Our target is a DUF5615 domain-containing protein from the Bacteroidota/Chlorobiota group, possibly just one domain of it. The site we are looking at spans helices and neighbouring strands, with exposed hydrophobic side chains next to charged ones.

Here is the target sequence: MNWLVDAQLPPHLCKWLKIKGDYCIHVSELPSGIQLPDETLWQYAKKENLIIISKDRDFFDFSILRGSPPQILYINVGNCSNDRLLKIMNHVWKETIKAFAAGNSLVIITQSGIQKF

And here is the starting binder, an antibody Fv: VH: DVQLQESGPSLVKPSQTLSLTCSVTGDSTSVLAWSWIRKFPGNRLEYMGYVQVLDGTKYNPSLKSRISITRDTSKNQYYLDLNSVTTEDTATYYCANNNLDYWGQGTLVTVSA VL: DIVLTQSPATLSVTPGNSVSLSCRASQSIEKYLHWYQQKSHESPRLLIKAASERFSGIPSRFSGSGSGTDFTLSINSVETEDFGMYFCQQIYSKLPTFGGGTKLEIK

Predicted starting complex, target first:
């Protein structure tokens, strides 16, 4: 799977995904990427067949209104360390990638597990 | 299949709060958000706002200070509160899912002294 | 805010003839536009998704076209059951908005 990691998430998350054998780009790696509007990132991900990973409610609301593509992984775990985030993600990762492979448009990661849509 | 039904008063006095309920039956597990829409007597539609599965809301700016959309998941019900109504709020009110492919029947609310 | 302007406001047609309804957006909304039908005393019914994708169960005489700012709903060989209101809706922004509507009536 191919991923676009939004600006408020750590670039280390892309490294974690690459270790799993996936393609990943963090928004900071794009030209002017941190300044890009959410609409531009949405269209980039749609064109490049990337799944967006974000804490940003705007991508969640776009998924609600527009559907996929792109597919959205919404992080709803509150404030936590990068280590804690990765532990949560490791715990749910098999189920998460299974959901996207089955065609789910949106997966929400919470402290207690995932919700898929 | 999802079925929606609006309920509430058909007559509200000016300055009061208009309160409506959307009752949802059937399989709604795939629905991400619940919307309220109204149709004015001149056949103009207005999107009022939504509440989504994480309780986030989005409201039409023209209504932002007066509108509240909430839910009770244990009852599978969704609520519209519109404060300080005037005769210009007379309309048929609809609830719908996020894709607007399932709509309630609509309920006419008249605001009159 | 994105404004959708529908024209004409009223369109009179003899059954069997074909018509086109226009929706113009105040800015590009790409293909993020839906079309709805509302007959008297009924709830709105989704006809066309994403400018051109006919919704399930909608007759093939309905078709949509356009992108960017200019959109058209076409009805080939209008039937008596087609008379009523037609609305476009943008879903480009985080708050959907509707056009003012076109009334399709018998000539």
């Amino acid at each position: 799977m191919n991923w676009l990691v939004d600006a408020q998430l750590p670039p280390h998350l892309c490294k974690w995904l690459k270790i799993k054998g996936d393609y990943c780009i963090h928004v900071s790696e794009l030209p002017s990427g941190i300044q890009l509007p959410d609409e531009t990132l949405w269209q980039y991900a749609k064109k490049e067949n990337l799944i967006i990973i974000s804490k940003d409610r705007d991508f969640f609301d776009f998924s609600i209104l527009r559907g996929s593509p792109p597919q959205i992984l919404y992080i709803n775990v509150g404030n936590c360390s990068n280590d804690r985030l990765l532990k949560i993600m490791n715990h749910v990762w098999k189920e998460t990638i299974k959901a996207f492979a089955a065609g789910n448009s949106l997966v929400i990661i919470t402290q207690s597990g995932i919700q898929k849509f | 299949d999802v079925q929606l039904q609006e309920s509430g008063p058909s007559l509200v006095k000016p300055s009061q709060t208009l309160s409506l309920t959307c009752s949802v039956t059937g399989d709604s597990t795939s629905v991400l958000a619940w919307s309220w829409i109204r149709k004015f007597p001149g056949n103009r539609l207005e999107y009022m706002g939504y509440v989504q599965v994480l309780d986030g809301t989005k409201y039409n700016p023209s209504l932002k200070s007066r509108i509240s959309i909430t839910r009770d998941t244990s009852k599978n019900q969704y609520y519209l509160d519109l404060n300080s109504v005037t005769t210009e709020d007379t309309a048929t009110y609809y609830c719908a899912n996020n894709n607007l492919d399932y709509w309630g029947q609509g309920t006419l609310v008249t605001v009159s002294a | 805010d994105i404004v959708l302007t529908q024209s004409p406001a009223t369109l009179s047609v003899t059954p069997g003839n074909s018509v086109s309804l226009s929706c113009r957006a105040s800015q590009s909304i790409e293909k993020y536009l839906h079309w709805y039908q509302q007959k008297s005393h009924e709830s709105p019914r989704l006809l066309i998704k994403a400018a051109s994708e006919r919704f399930s169960g909608i007759p093939s005489r309905f078709s949509g076209s356009g992108s960017g700012t200019d959109f058209t709903l076409s009805i080939n060989s209008v039937e008596t059951e087609d008379f009523g209101m037609y609305f476009c809706q943008q879903i480009y922004s985080k708050l959907p908005t509707f056009g003012g509507g076109t009334k399709l009536e018998i000539k």

Numbering runs sequentially along each chain. Binder residues are labelled heavy or light, and unlabelled residues belong to the target. All structures and binding effects here are computed, and experiments would be needed to confirm them.

At the outset, the heavy chain covers F60, I64 and the strand residues Y74, L106, I108 and F117. The light chain reaches E39, W42, Q43, D58, F62, L65 and R66. Each trial makes swaps in the best design so far, which we call the parent.

We begin with heavy L54S and light P96M. The leucine, in CDR-H2, rests against F60, Y74 and I108, and the proline, in CDR-L3, against L65. Predicted affinity falls sharply, and the parent stays. No reliable complex emerges, so we can only infer that serine leaves a hydrophobic patch uncovered, or that methionine disturbs a loop shaped by proline.

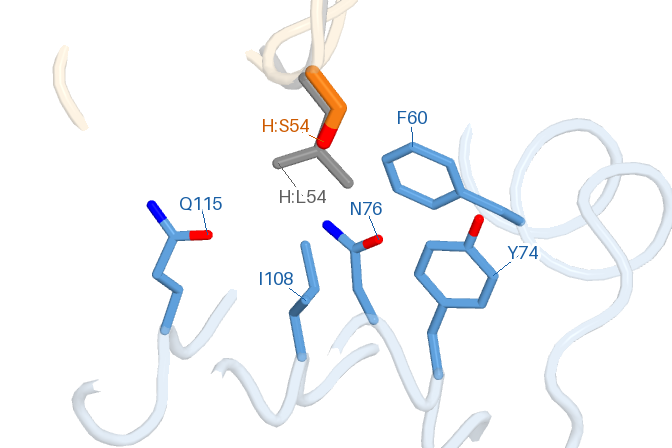
Heavy L54S near F60, Y74 and I108, with the old side chain gray, the new one orange and target residues blue. The close-ups each come from a single predicted structure, whose polar contacts are dashed; the text counts only contacts that most of the models share.

Next come light E30M and light Y92E. The glutamate, in CDR-L1, hydrogen-bonds to Q43 but lies near the equally negative E39. The tyrosine, in CDR-L3, leans on E39 while its backbone bonds to R66. Predicted affinity holds steady, and neither swap is kept. Methionine lies against Q43, and the new glutamate keeps the backbone bond but approaches E39. We may simply have moved the repulsion.

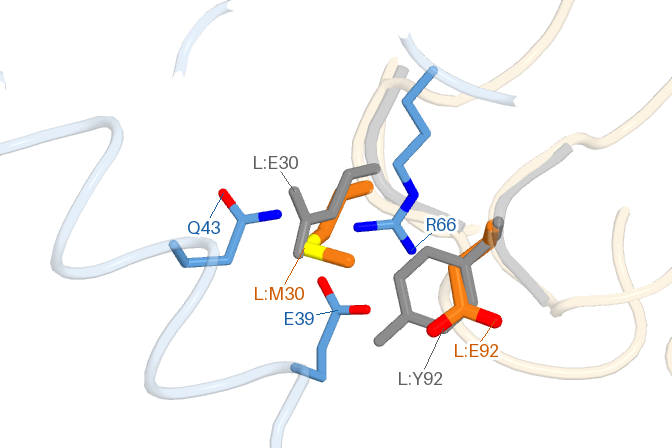
Light Y92E and light E30M with E39, Q43 and R66.

Now take heavy S30N, in CDR-H1, and heavy N99R, in CDR-H3. The old residues only graze F117 and I64, respectively. The pair is expected to enhance affinity and gives us a new parent. The new side chains also make only glancing contact, with arginine extending along S63 to G67. Elsewhere, heavy L32 gains F60, heavy Y50 gains I64 and light I91 gains L65. Closer hydrophobic packing might be responsible, though we cannot credit either swap alone.

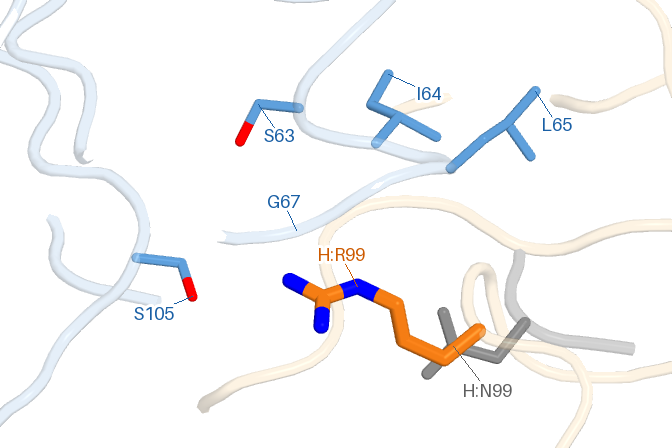
Heavy N99R beside S63, I64, L65, G67 and S105.

The next trial combines light E30Q, at the glutamate bonded to Q43, with light I91W, at the CDR-L3 isoleucine touching L65. This is predicted to diminish binding greatly, and we drop both. The complex cannot be modelled with confidence. Glutamine is a modest change, so crowding by the bulky tryptophan is the likelier suspect.

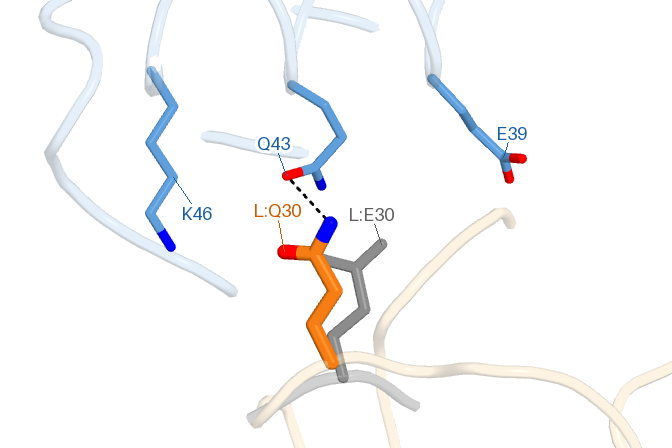
Light E30Q near E39, Q43 and K46.

Consider heavy L32P with light E30Y. The CDR-H1 leucine contacts F60, I64, L106 and F117, and the glutamate still sits by Q43 and E39. Predicted affinity rises, and both swaps join the parent. Proline keeps I64 and F117, tyrosine lies against Q43, and heavy Y50 picks up L65 as light I91 loses it. Removing a negative charge near E39 plausibly helps, and proline may steady its loop.

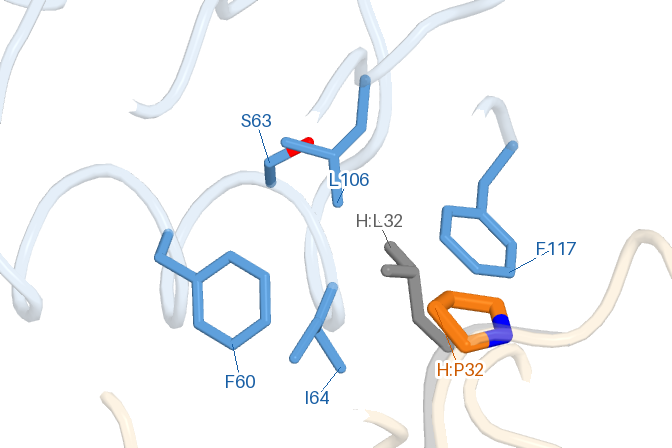
Heavy L32P with F60, I64, L106 and F117.

We then try heavy P32R and light Y92D, replacing the proline on I64 and F117 and the tyrosine on E39 and R66. The combination is expected to reduce affinity severely and is discarded. There is no trustworthy structure to inspect, but arginine could put charge on a hydrophobic surface, and aspartate could repel E39.

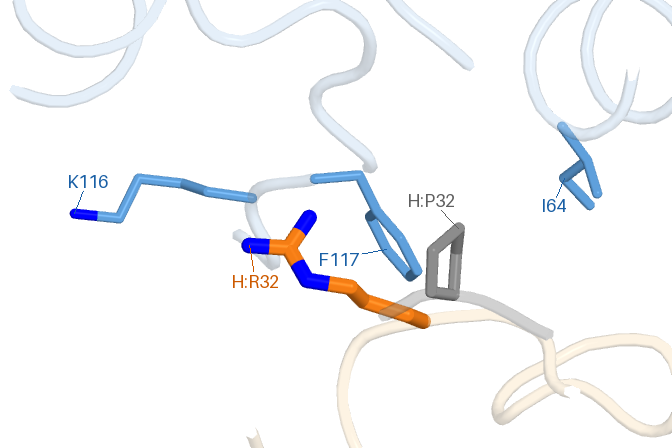
Heavy P32R near I64, K116 and F117.

What about light Y92D alongside light Y30E? These tyrosines rest on E39 and Q43, respectively. Predicted affinity falls steeply, so the parent keeps both. Aspartate forms a salt bridge with R66 but sits close to E39, and glutamate hardly reaches Q43. Light K94 also loses its salt bridge to D58. New ion pairs, including heavy K58 with D61, apparently cannot offset trading both rings for acids in this region.

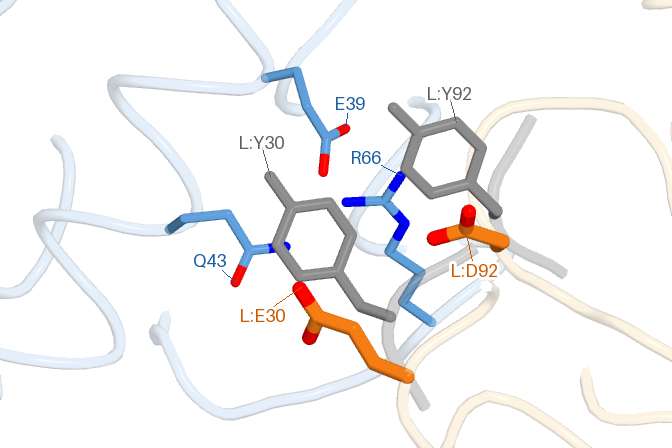
Light Y92D and light Y30E with E39, Q43 and R66.

Over by the strands, we make heavy N30R and heavy V53I. The asparagine brushes F117, and the CDR-H2 valine sits against it. The swaps are predicted to diminish binding and are left behind. Arginine skims N104 and F117, while isoleucine keeps valine's contact. These similar contacts do not explain the loss.

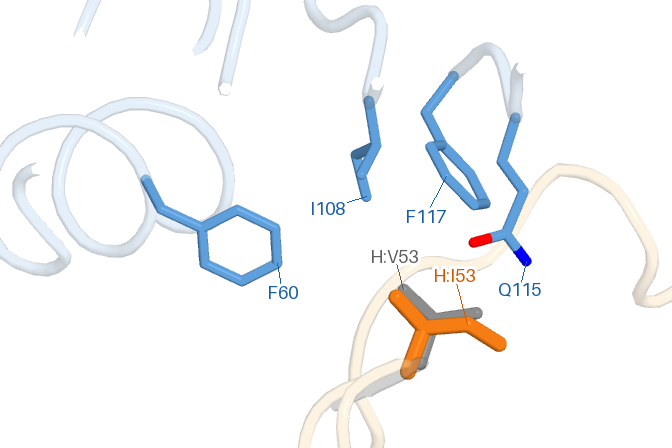
Heavy V53I with F60, I108, Q115 and F117.

Now we pair heavy L54F with light S93D. The leucine is nestled among F60, Y74, N76 and I108, while the CDR-L3 serine just brushes L65. Predicted affinity falls, and the parent stands. Phenylalanine reaches T110 and Q115 but gives up Y74, and heavy Y50 and heavy Q52 lose L65 and I64, respectively. The ring may displace its loop, or the aspartate, still grazing L65, may be an unwelcome charge.

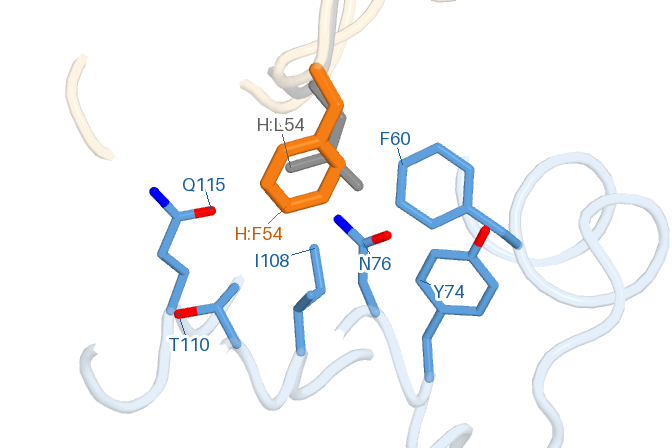
Heavy L54F among F60, Y74, N76, I108, T110 and Q115.

Our next swaps are heavy P32F and light I91V. Proline touches I64 and F117, and isoleucine now only skims L65 and R66. They are expected to reduce affinity and are not retained. Phenylalanine adds F60, S63 and L106, and valine meets L65. However, heavy L54 loses F60 and N76, and heavy Y50 loses L65. The large ring may gain its contacts at its neighbours' expense.

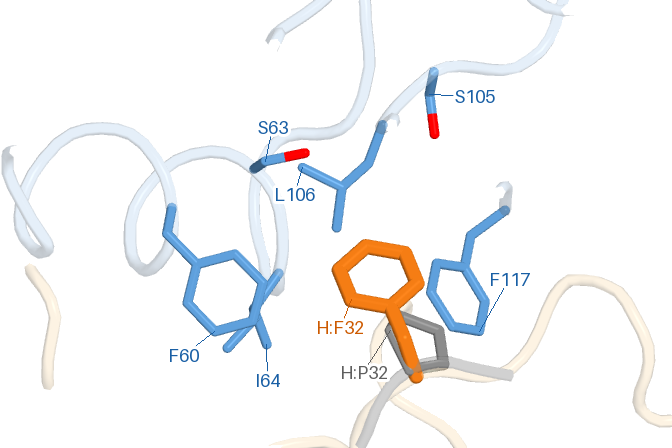
Heavy P32F with F60, S63, I64, L106 and F117.

Take light I91V again, this time with heavy Q52D, which replaces a CDR-H2 glutamine lying on F60 and I64. This is predicted to boost binding, and the design becomes the parent. Aspartate keeps F60 and forms a salt bridge with R57, while valine's backbone bonds to R66. These gains seem to outweigh the acid's closeness to D61 and the loss of heavy T57's backbone bond to R57. Valine was in the previous trial too, so its partner swap evidently matters.

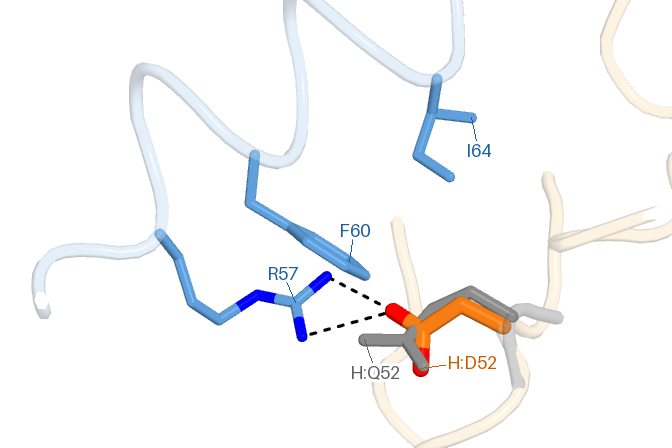
Heavy Q52D with R57, F60 and I64.

We move to heavy P32I and heavy Y50N. Proline covers I64 and F117, and the CDR-H2 tyrosine bonds to D61 while touching I64 and L65. Predicted affinity is essentially unchanged, and we keep the parent. Asparagine makes no lasting contact, while isoleucine meets F60, L106 and F117. That packing, with light V91 now on L65, may compensate for the missing tyrosine.

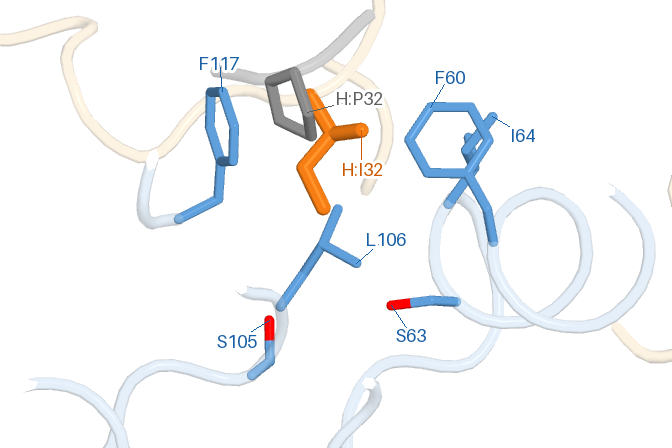
Heavy P32I with F60, I64, L106 and F117.

Here heavy P32F is combined with light Y30D, changing the proline on I64 and F117 and the tyrosine on Q43. Predicted affinity falls a long way, and both are set aside. Phenylalanine spreads out as before, and heavy Y50 again loses L65. Aspartate hydrogen-bonds to Q43, but probably makes a poor substitute for a neutral ring on a helix that also carries E39.

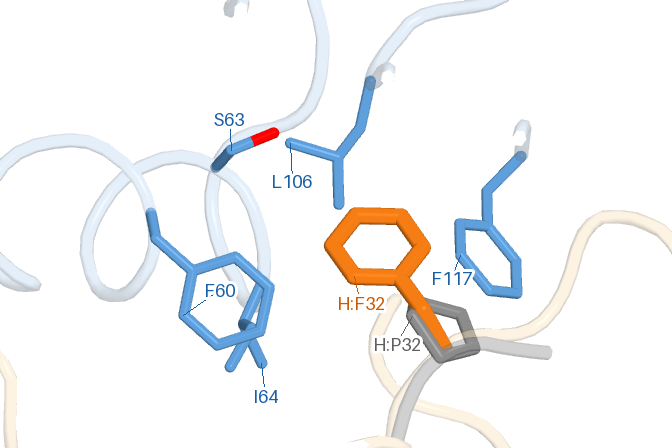
Heavy P32F against F60, S63, I64, L106 and F117.

Next are heavy Y50G and heavy N98Y. The tyrosine spans D61, I64 and L65, and the CDR-H3 asparagine touches I64 and bonds to its backbone. The swaps are expected to reduce affinity dramatically, so the parent remains. Glycine has no stable contact, and the new tyrosine touches I64 without the hydrogen bond. Heavy R99 gains bonds to the backbone of S63 and I64, apparently too little to make up for both losses.

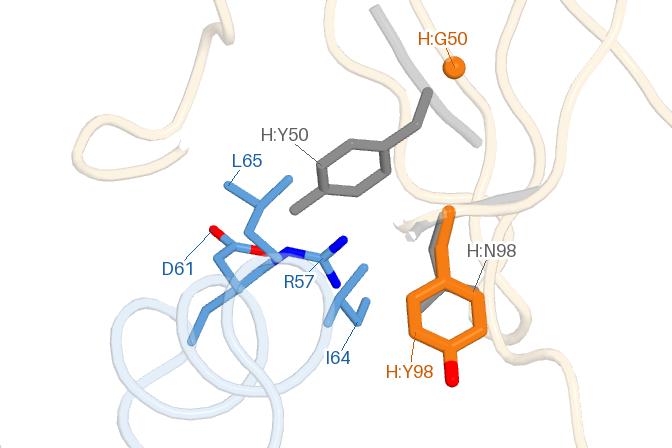
Heavy Y50G and heavy N98Y with R57, D61, I64 and L65.

Turn to heavy K58R and light K94L. The CDR-H2 lysine forms a salt bridge with D61. The CDR-L3 lysine forms one with D58 and lies along D61 and F62. Predicted affinity stays level, and neither is adopted. Arginine bridges both aspartates, while leucine keeps the packing on D61 and F62. It seems either chain can supply D58's positive partner.

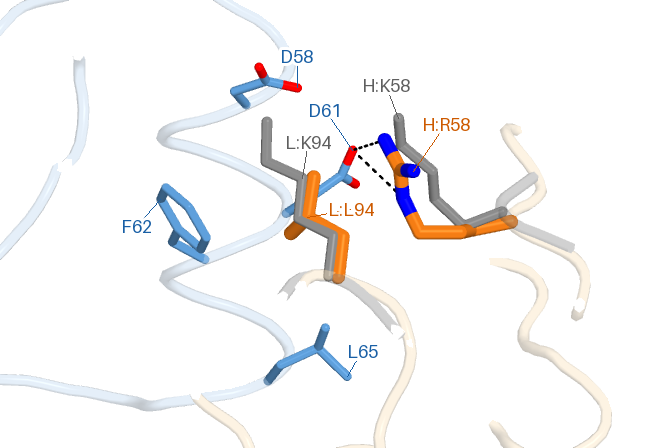
Light K94L and heavy K58R with D58, D61, F62 and L65.

Now consider heavy Y50V and light Y32S. The heavy tyrosine contacts D61, I64 and L65, while the light one, in CDR-L1, bonds to W42 and Q43 and rests on R66. This is predicted to diminish binding substantially, and neither swap survives. Valine makes no persistent contact, and serine scarcely reaches Q43 and R66. Both are probably too short, and little compensates for them.

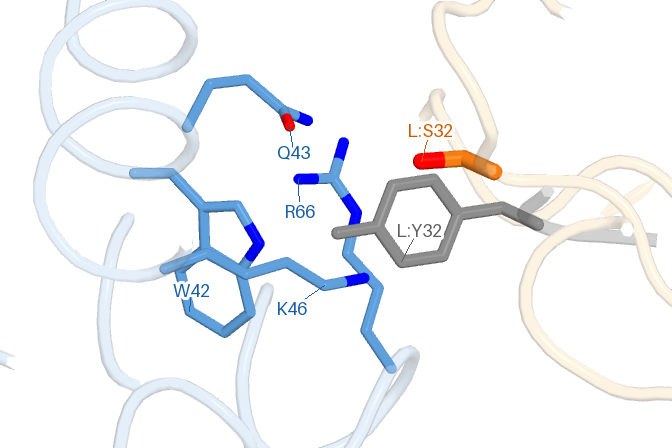
Light Y32S with W42, Q43, K46 and R66.

The best design overall is therefore the parent made by heavy Q52D and light I91V, which also carries heavy S30N, heavy N99R, heavy L32P and light E30Y. Its interface is confidently modelled, and its predicted affinity is far above the starting design's.

Here is its sequence: VH: DVQLQESGPSLVKPSQTLSLTCSVTGDSTNVPAWSWIRKFPGNRLEYMGYVDVLDGTKYNPSLKSRISITRDTSKNQYYLDLNSVTTEDTATYYCANNRLDYWGQGTLVTVSA VL: DIVLTQSPATLSVTPGNSVSLSCRASQSIYKYLHWYQQKSHESPRLLIKAASERFSGIPSRFSGSGSGTDFTLSINSVETEDFGMYFCQQVYSKLPTFGGGTKLEIK

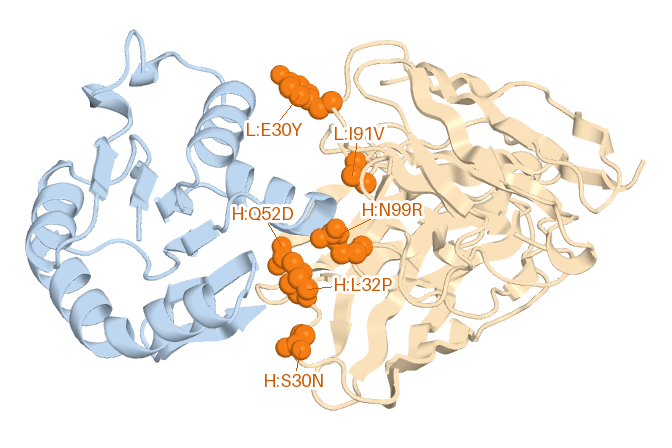
The final complex, with the target pale blue, the binder pale orange and side chains that differ from the start as orange spheres.

So what does this target want? Bearing in mind that swaps always came in pairs, the predictions favor moderately sized hydrophobic side chains on the surface formed by F60, I64, Y74, I108 and F117. That means proline, or perhaps isoleucine, at heavy 32, valine at heavy 53 and leucine at heavy 54. Around I64 and L65, they favor heavy N98 for its bond to the target's backbone, light V91, light P96, and heavy Y50 unless other packing replaces it.

They also favor matched charges: aspartate at heavy 52 for R57, and positive side chains at heavy 58 and light 94 for D61 and D58, although arginine at heavy 58 may serve both. Along E39, W42, Q43 and R66, they favor tyrosines at light 30, 32 and 92. They argue against aspartate or glutamate at light 30, aspartate at light 92, phenylalanine or arginine at heavy 32, and tryptophan at light 91. An added contact seems to help only when the surrounding fit can accommodate it.